Editing an antibody against the Rieske iron-sulfur subunit

The starting design is an antibody Fv that sits mostly against loops of its target, the Rieske iron-sulfur subunit of the cytochrome bc1 complex. All structures and binding outcomes here are computer predictions, not measurements.

Target: MTTRATRRTVLLASGAVALAVGCGSEDGGAGTPSDTAEGGGTPGQELLPVADVPVGGGRVLQAEEIVVTQPEEGEFKAFSAVCTHQRCLVSEVADGTINCPCHGSRFRVADGSVERGPATRPLPEERITVDGNTVRRA

Starting design: VH: QVQLQQPGAELVKPGASVKLSCKASGYTYTDSDSHWVKQRPGRGLEWIGRIDFETGDTAYNEKFKSKATLQVDKPSSTAYMQLSSLTSEDSAVYYCAREASPEYYGMGYWGQGTTLTVSS VL: QAVVTQESALTTSPGETVTLTCRSSTGAVTRVNYANWVQEKPDHLFTGLIGGASNRIPGVPARFSGSLIGDKAALTITGGQTEDEAIYFCALMYNQVWVFGGGTKLTVL

This is the structural model for those sequences.
Amino acid sequence: MTTRATRRTVLLASGAVALAVGCGSEDGGAGTPSDTAEGGGTPGQELLPVADVPVGGGRVLQAEEIVVTQPEEGEFKAFSAVCTHQRCLVSEVADGTINCPCHGSRFRVADGSVERGPATRPLPEERITVDGNTVRRA
Amino acid sequence: QVQLQQPGAELVKPGASVKLSCKASGYTYTDSDSHWVKQRPGRGLEWIGRIDFETGDTAYNEKFKSKATLQVDKPSSTAYMQLSSLTSEDSAVYYCAREASPEYYGMGYWGQGTTLTVSS
Amino acid sequence: QAVVTQESALTTSPGETVTLTCRSSTGAVTRVNYANWVQEKPDHLFTGLIGGASNRIPGVPARFSGSLIGDKAALTITGGQTEDEAIYFCALMYNQVWVFGGGTKLTVL
Repeated sequence: MTTRATRRTVLLASGAVALAVGCGSEDGGAGTPSDTAEGGGTPGQELLPVADVPVGGGRVLQAEEIVVTQPEEGEFKAFSAVCTHQRCLVSEVADGTINCPCHGSRFRVADGSVERGPATRPLPEERITVDGNTVRRA
Repeated sequence: QVQLQQPGAELVKPGASVKLSCKASGYTYTDSDSHWVKQRPGRGLEWIGRIDFETGDTAYNEKFKSKATLQVDKPSSTAYMQLSSLTSEDSAVYYCAREASPEYYGMGYWGQGTTLTVSS
Repeated sequence: QAVVTQESALTTSPGETVTLTCRSSTGAVTRVNYANWVQEKPDHLFTGLIGGASNRIPGVPARFSGSLIGDKAALTITGGQTEDEAIYFCALMYNQVWVFGGGTKLTVL
């Protein structure tokens, strides 16, 4: 039974997945000395046209790991697309929720709150601006 | 090293049920999925389902929903699959697989398989 | 139900680079299909290689890499070795349900 030591690395990766230690972790999305600890990515980055975000729905940007929603016409919000359960990428926005395909967690388009577990924490909010007809990171 | 231990073979009669086991060692119990996979001779692999070791939540391939029941026993680090109403179509090798880590989501570690023979 | 398609067989030589592909009947394979690559060697010896399309399982040799190329998942073996002769399965996840491809028999001559 000498294999417990090798399991620590996997569990520490899982413990590092509890990166809900907030924006204090260093690398990855949190590891850059970002000018805002709440948001990752490059300020000003163009995400998508406003017209591509359904009213009452949203759009997942897989490469950017962000989901942009429009809960009400003309109101845009954004959240991390990384599910807070086990870091799977959310795959769709449907019927007012942002859906994680791995274990079935759902998050509300309006504020990223958990509608359905197993996730227990909301999706972190991402700052955005709307510049004419374009959604950008703030 | 993670090891998934399965019995090598099971011989059962048609109409019976069987409960296949998969005991993990070297694997600290966490929020991980245990998967089950069927392989018939000369054929590919069929995913049967998975069970979350921490919560007991399951997902099944629709084809197997009425055939397979997944369970876990956390204290012994053992996953179980019960197969019911056995027929010759259930004769196969059954593998368990475990998620290696959240970053690698899927079937990272595999057991050696249990050969199930359903015979009169 | 989705169908996952792989080459049935490929041949390579030691030191060469070979790429195996994995295609979905439902459309392009993306990050949310979490492509897995699994190696089967004789005597039912299964080893996970890649999860999440590109993440190498710890302990897997660096010559194995996973990627998304065009509409497919791909497993690339860079500088293949004779012990890489095996059957390689991909699996794609569709909303909590996994589907395996038919497997690619890789021969190393």

Numbering runs sequentially along each chain. Heavy-chain Tyr105 and light-chain Tyr34 both rest against target Cys88 and Cys102, while heavy-chain Asp31 and Asp33 hydrogen-bond to target Gln86 and His103, respectively. Light-chain Arg31 forms a salt bridge with target Glu65, and light-chain Met93 covers target Pro101 and Cys102.

What happens with heavy-chain aspartate 31 to asparagine and aspartate 52 to arginine, plus light-chain threonine 30 to isoleucine? Predicted affinity decreases. Isoleucine lacks the hydroxyl with which Thr30 can hydrogen-bond to target Gln62, and arginine brings bulk and positive charge near target His85 and His103. Either could matter, but the variant cannot be placed reliably.

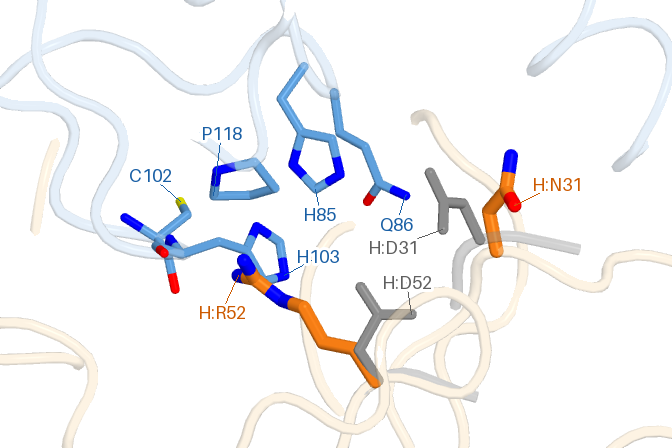
Heavy-chain aspartate 52 to arginine and aspartate 31 to asparagine, overlaid on the earlier pose, with old side chains gray, new ones orange, and target residues including His85, Gln86 and His103 blue. The close-ups each come from a single predicted structure, whose polar contacts are dashed; some don't hold up in repeat predictions, and the text doesn't count them.

How do heavy-chain tyrosine 27 to aspartate, glutamate 103 to aspartate and tyrosine 105 to threonine fare? Predicted affinity is about level, so the start remains the running best. As the antibody repositions, Thr105 still meets target Cys102 but gives up the tyrosine's bond to that backbone and its contact with target Cys88. A new salt bridge from Asp103 to target Arg87 may compensate. Heavy-chain position 27 stays off the interface.

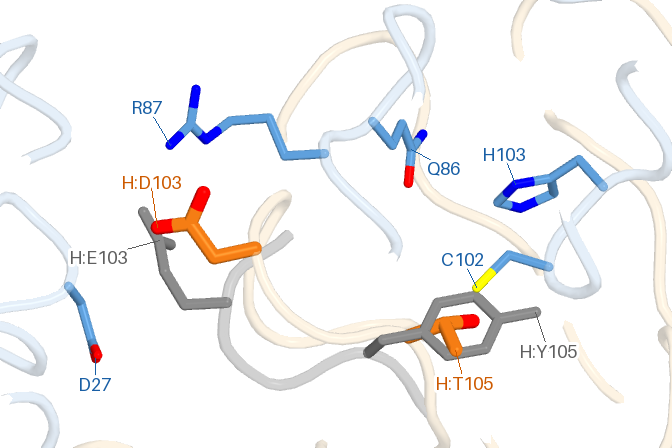
Heavy-chain tyrosine 105 to threonine and glutamate 103 to aspartate, near target Arg87 and Cys102.

What about heavy-chain glycine 26 to arginine and aspartate 31 to isoleucine, with light-chain glutamine 96 to glycine? Predicted affinity decreases, and no dependable arrangement emerges. In the running best, Gln96 bonds backbone to backbone with target Pro101 and leans on target His103. Glycine removes the side chain and may loosen CDR-L3, though the other edits could also be responsible.

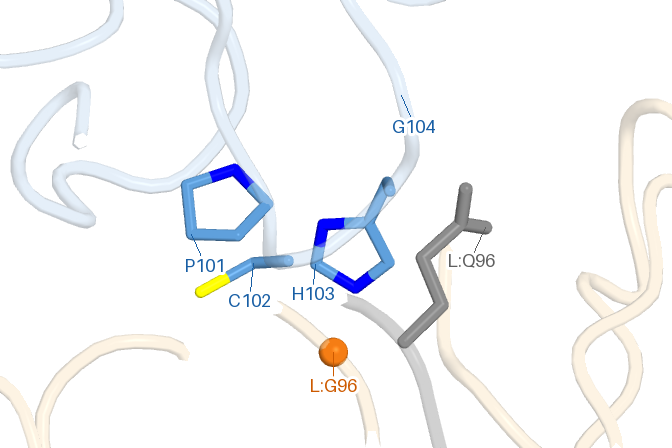
Light-chain glutamine 96 to glycine, beside target Pro101 and His103.

What follows from heavy-chain tyrosine 29 to phenylalanine, aspartate 52 to leucine and tyrosine 104 to lysine? Predicted affinity increases greatly, making this the running best. Asp52 only grazes target His85 and His103, whereas Leu52, in an adjusted pose, nestles against target His103 and Pro118, whose rings plausibly suit a nonpolar neighbor. Phe29 gains contact with target Gln86, and the unchanged heavy-chain Tyr105 reaches target His103. Lys104 makes no lasting contact. This variant alone cannot apportion the credit.

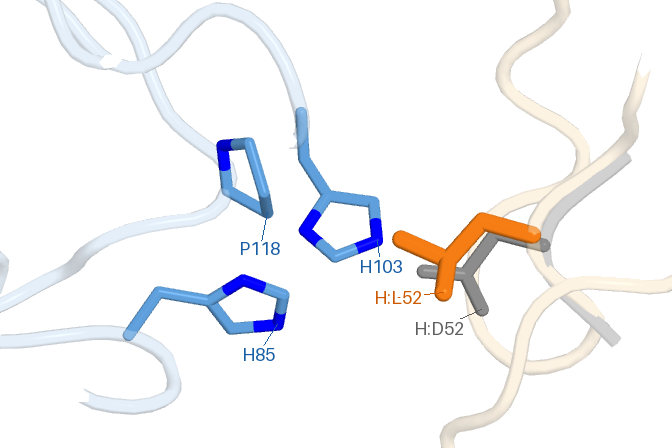
Heavy-chain aspartate 52 to leucine, with target His85, His103 and Pro118.

Does heavy-chain serine 34 to methionine matter? Predicted affinity is essentially unchanged, and the edit is not kept. Neither side chain engages the target, which probably explains the tolerance at this CDR-H1 position.

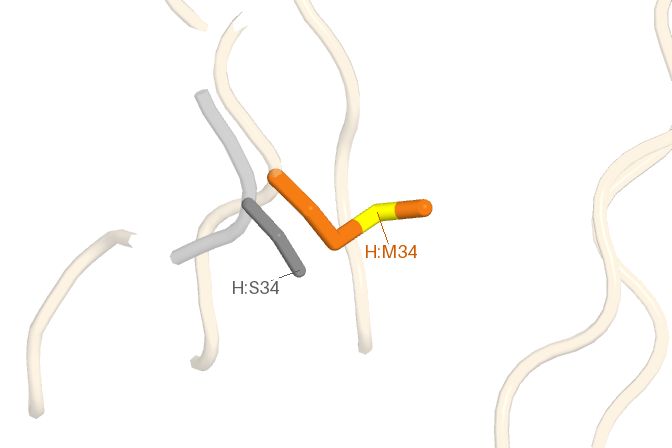
Heavy-chain serine 34 to methionine, with no target residue near enough to show.

What does light-chain valine 32 to isoleucine do? Predicted affinity holds steady, so valine stays. Both branched side chains lie against target Leu89 and Ser91, and the extra carbon finds no new partner.

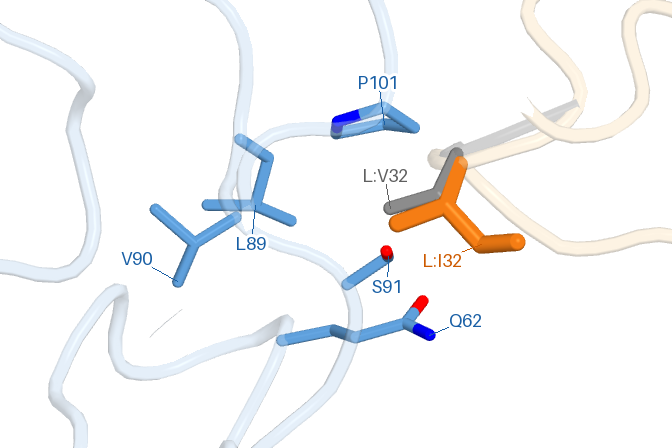
Light-chain valine 32 to isoleucine, beside target Leu89 and Ser91.

How does heavy-chain leucine 52 to asparagine compare? It decreases predicted affinity. Asparagine is similar in size but polar, and merely brushes target His85, Gln86 and His103. The packing against target His103 and Pro118 disappears, suggesting that this CDR-H2 position benefits from nonpolar surface.

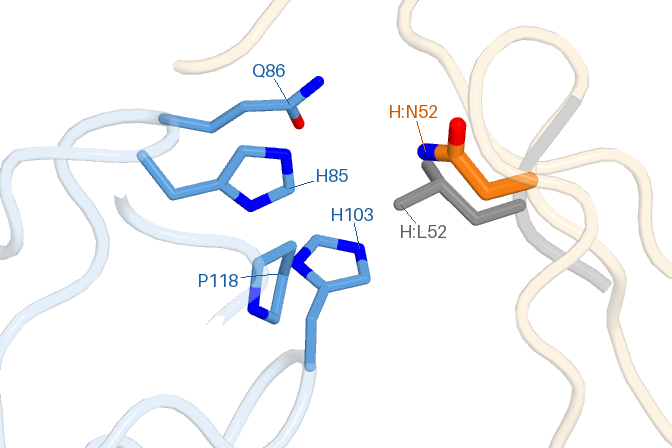
Heavy-chain leucine 52 to asparagine, among target His85, Gln86, His103 and Pro118.

And heavy-chain leucine 52 to glycine? Predicted affinity decreases here too. Without a side chain, the position loses hold of target His103 and Pro118, and the antibody moves. Avoiding a polar group is apparently not enough: leucine itself seems to contribute.

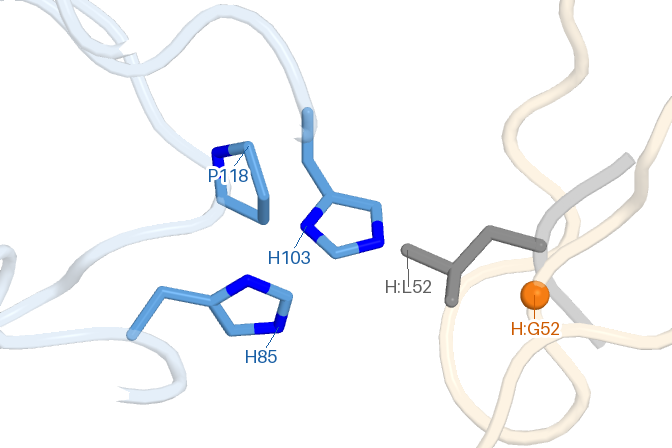
Heavy-chain leucine 52 to glycine, near target His103 and Pro118.

What comes of light-chain glutamine 96 to proline? Predicted affinity decreases sharply, leaving no trustworthy bound structure. Proline has no backbone amide hydrogen and restricts loop shape, so it may disrupt the backbone pairing with target Pro101 as well as glutamine's contact with target His103.

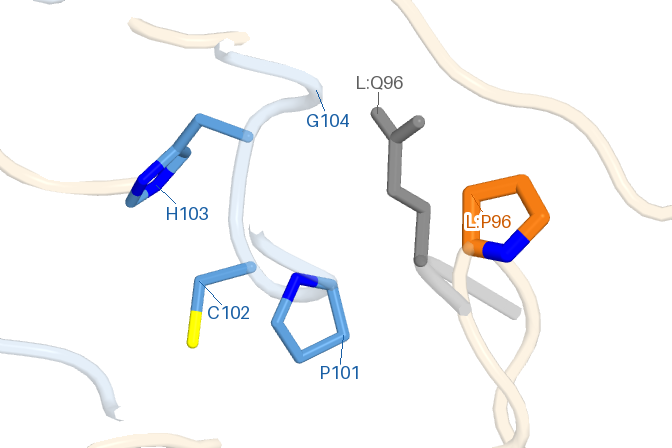
Light-chain glutamine 96 to proline, overlaid on the earlier pose by target Pro101 and His103.

What if heavy-chain aspartate 31 to glutamate and leucine 52 to isoleucine accompany light-chain tyrosine 34 to arginine? Predicted affinity decreases. Glu31 retains its backbone bond to target Gln86 but lacks aspartate's side-chain bonds to target His85 and Gln86. Ile52 loses target Pro118. Arg34 still touches target Cys102, but gives up target Cys88 and the bond to the target Leu89 backbone. In the altered pose, heavy-chain Tyr105 also loses its bond to target Cys102. With losses at every edited site, none can be singled out.

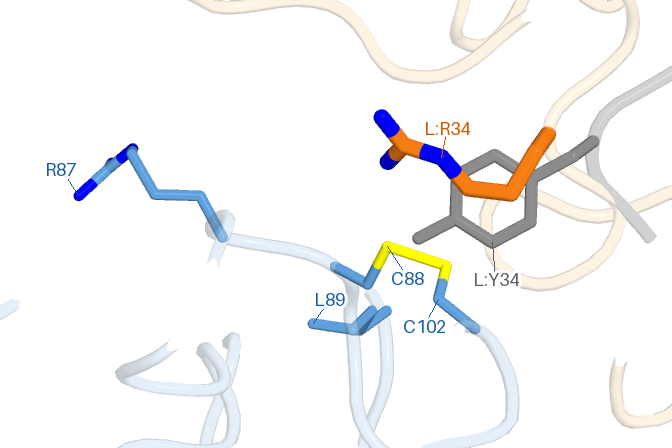
Light-chain tyrosine 34 to arginine, with target Cys88, Leu89 and Cys102.

What is the effect of heavy-chain arginine 50 to glutamate? There is a large decrease in predicted affinity. Both residues only skim target Cys102 and His103, so their own contacts do not explain it. Elsewhere, heavy-chain Tyr105 loses target His103 and light-chain Thr30 loses its bond to target Gln62, although heavy-chain Leu52 gains target His85. The charge reversal may unsettle the wider interface.

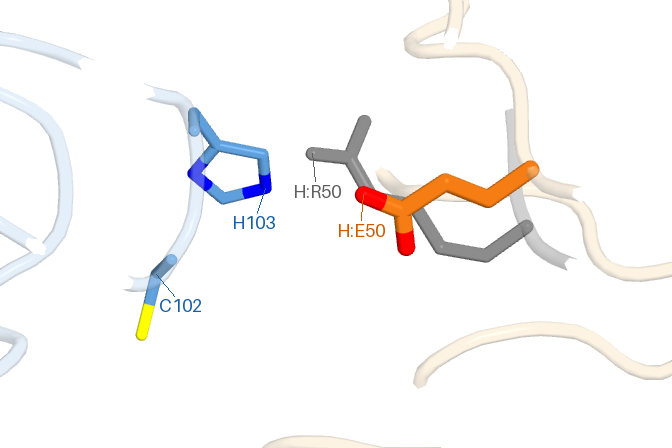
Heavy-chain arginine 50 to glutamate, near target Cys102 and His103.

How does heavy-chain glutamate 99 to threonine turn out? Predicted affinity increases, and this variant becomes the running best. Glu99, in CDR-H3, scarcely reaches target Gln86, and Thr99 has no stable target partner, so the benefit is probably indirect. As the antibody resettles, hydrogen bonds form from heavy-chain Arg50 to the target Cys102 backbone, from heavy-chain Glu54 to target His85, and from the light-chain Arg31 backbone to target Gln62. These seem to outweigh the lost side-chain bonds of heavy-chain Asp31 and Tyr105.

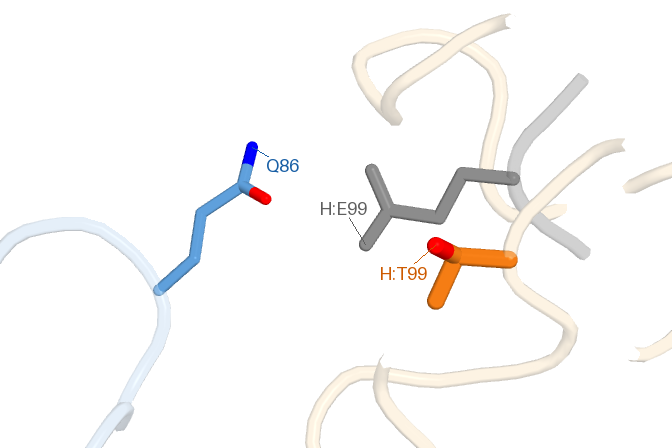
Heavy-chain glutamate 99 to threonine, near target Gln86.

What results from heavy-chain leucine 52 to asparagine and tyrosine 105 to phenylalanine, with light-chain valine 32 to threonine? Predicted affinity decreases. Phe105 and Thr32 preserve the earlier packing, and Thr32 adds a hydrogen bond to target Gln62. Asn52 trades contact with target His103 for a bond to target Gln86. It is the likeliest cause, given its earlier effect alone; extra hydrogen bonds need not repay lost packing.

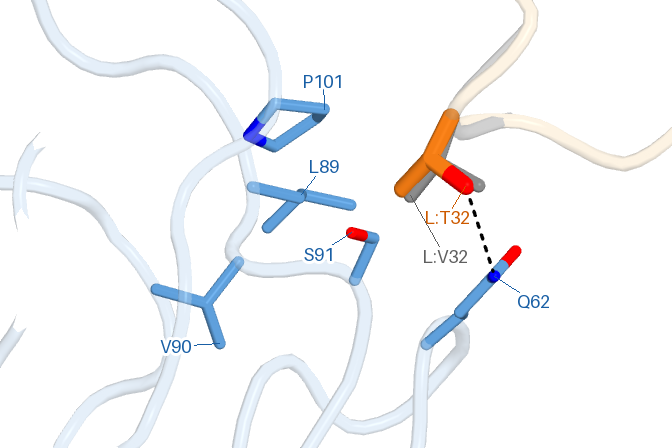
Light-chain valine 32 to threonine, with target Gln62, Leu89 and Ser91.

What about heavy-chain aspartate 33 to asparagine and tyrosine 105 to serine, plus light-chain tyrosine 34 to lysine? Predicted affinity decreases steeply, and the antibody's placement becomes uncertain. Both aromatic rings over target Cys88 and Cys102 are gone, and a hydrogen-bond partner of target His103 loses its charge. Any of these could contribute.

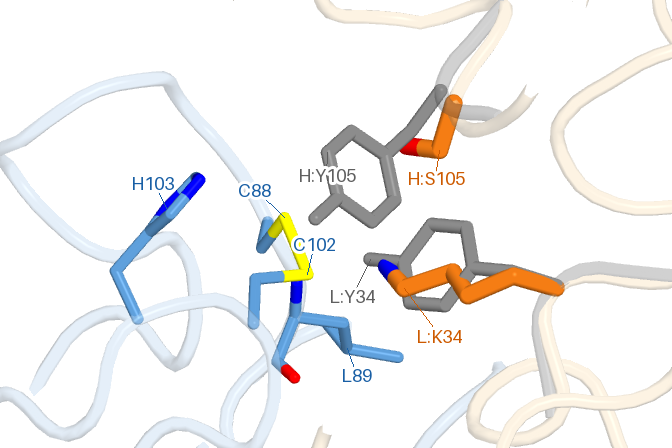
Light-chain tyrosine 34 to lysine and heavy-chain tyrosine 105 to serine, overlaid on the earlier pose by target Cys88 and Cys102.

How do heavy-chain threonine 99 to glutamate and lysine 104 to tyrosine combine with light-chain valine 32 to alanine? They greatly decrease predicted affinity. The short Ala32 loses target Leu89 and Ser91. Glu99 now bonds to target His103, apparently displacing heavy-chain Asp33, while heavy-chain Arg50 loses its bond to target Cys102. Tyr104, like the lysine, has no persistent contact. New heavy-chain contacts with target His85 and Pro118 evidently fail to compensate.

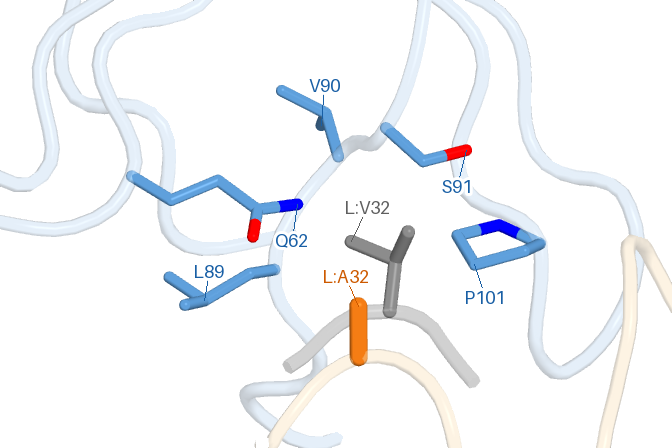
Light-chain valine 32 to alanine, near target Gln62, Leu89 and Ser91.

The overall best carries heavy-chain tyrosine 29 to phenylalanine, aspartate 52 to leucine, glutamate 99 to threonine and tyrosine 104 to lysine. Its interface is confidently modelled, and its predicted affinity is far above the start's.

Final design: VH: QVQLQQPGAELVKPGASVKLSCKASGYTFTDSDSHWVKQRPGRGLEWIGRILFETGDTAYNEKFKSKATLQVDKPSSTAYMQLSSLTSEDSAVYYCARTASPEKYGMGYWGQGTTLTVSS VL: QAVVTQESALTTSPGETVTLTCRSSTGAVTRVNYANWVQEKPDHLFTGLIGGASNRIPGVPARFSGSLIGDKAALTITGGQTEDEAIYFCALMYNQVWVFGGGTKLTVL

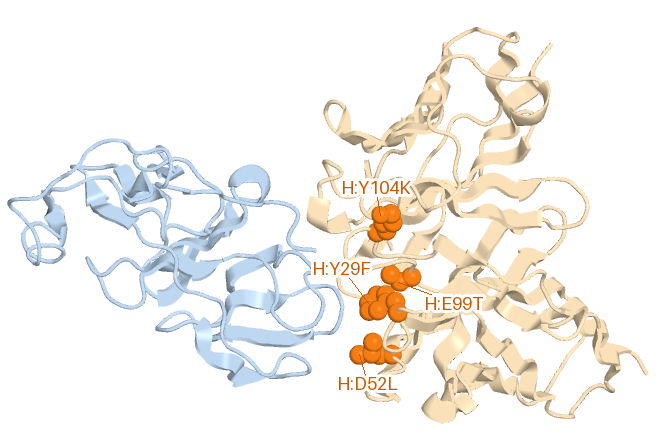
The final complex, with the target pale blue, the antibody pale orange and the edited side chains as orange spheres.

Against this target, the predictions favor leucine at heavy-chain 52 beside target His103, arginine over glutamate at heavy-chain 50, and threonine over glutamate at heavy-chain 99. They favor keeping light-chain Gln96 paired with target Pro101, and valine or isoleucine at light-chain 32 against target Leu89 and Ser91. Combined edits suggest, less firmly, keeping heavy-chain Phe29 and Asp33, and aromatic rings at light-chain 34 and heavy-chain 105 over the target cysteines, although one variant tolerates threonine at the latter. The predictions argue against asparagine or glycine at heavy-chain 52, charge reversal at heavy-chain 50 and proline at light-chain 96.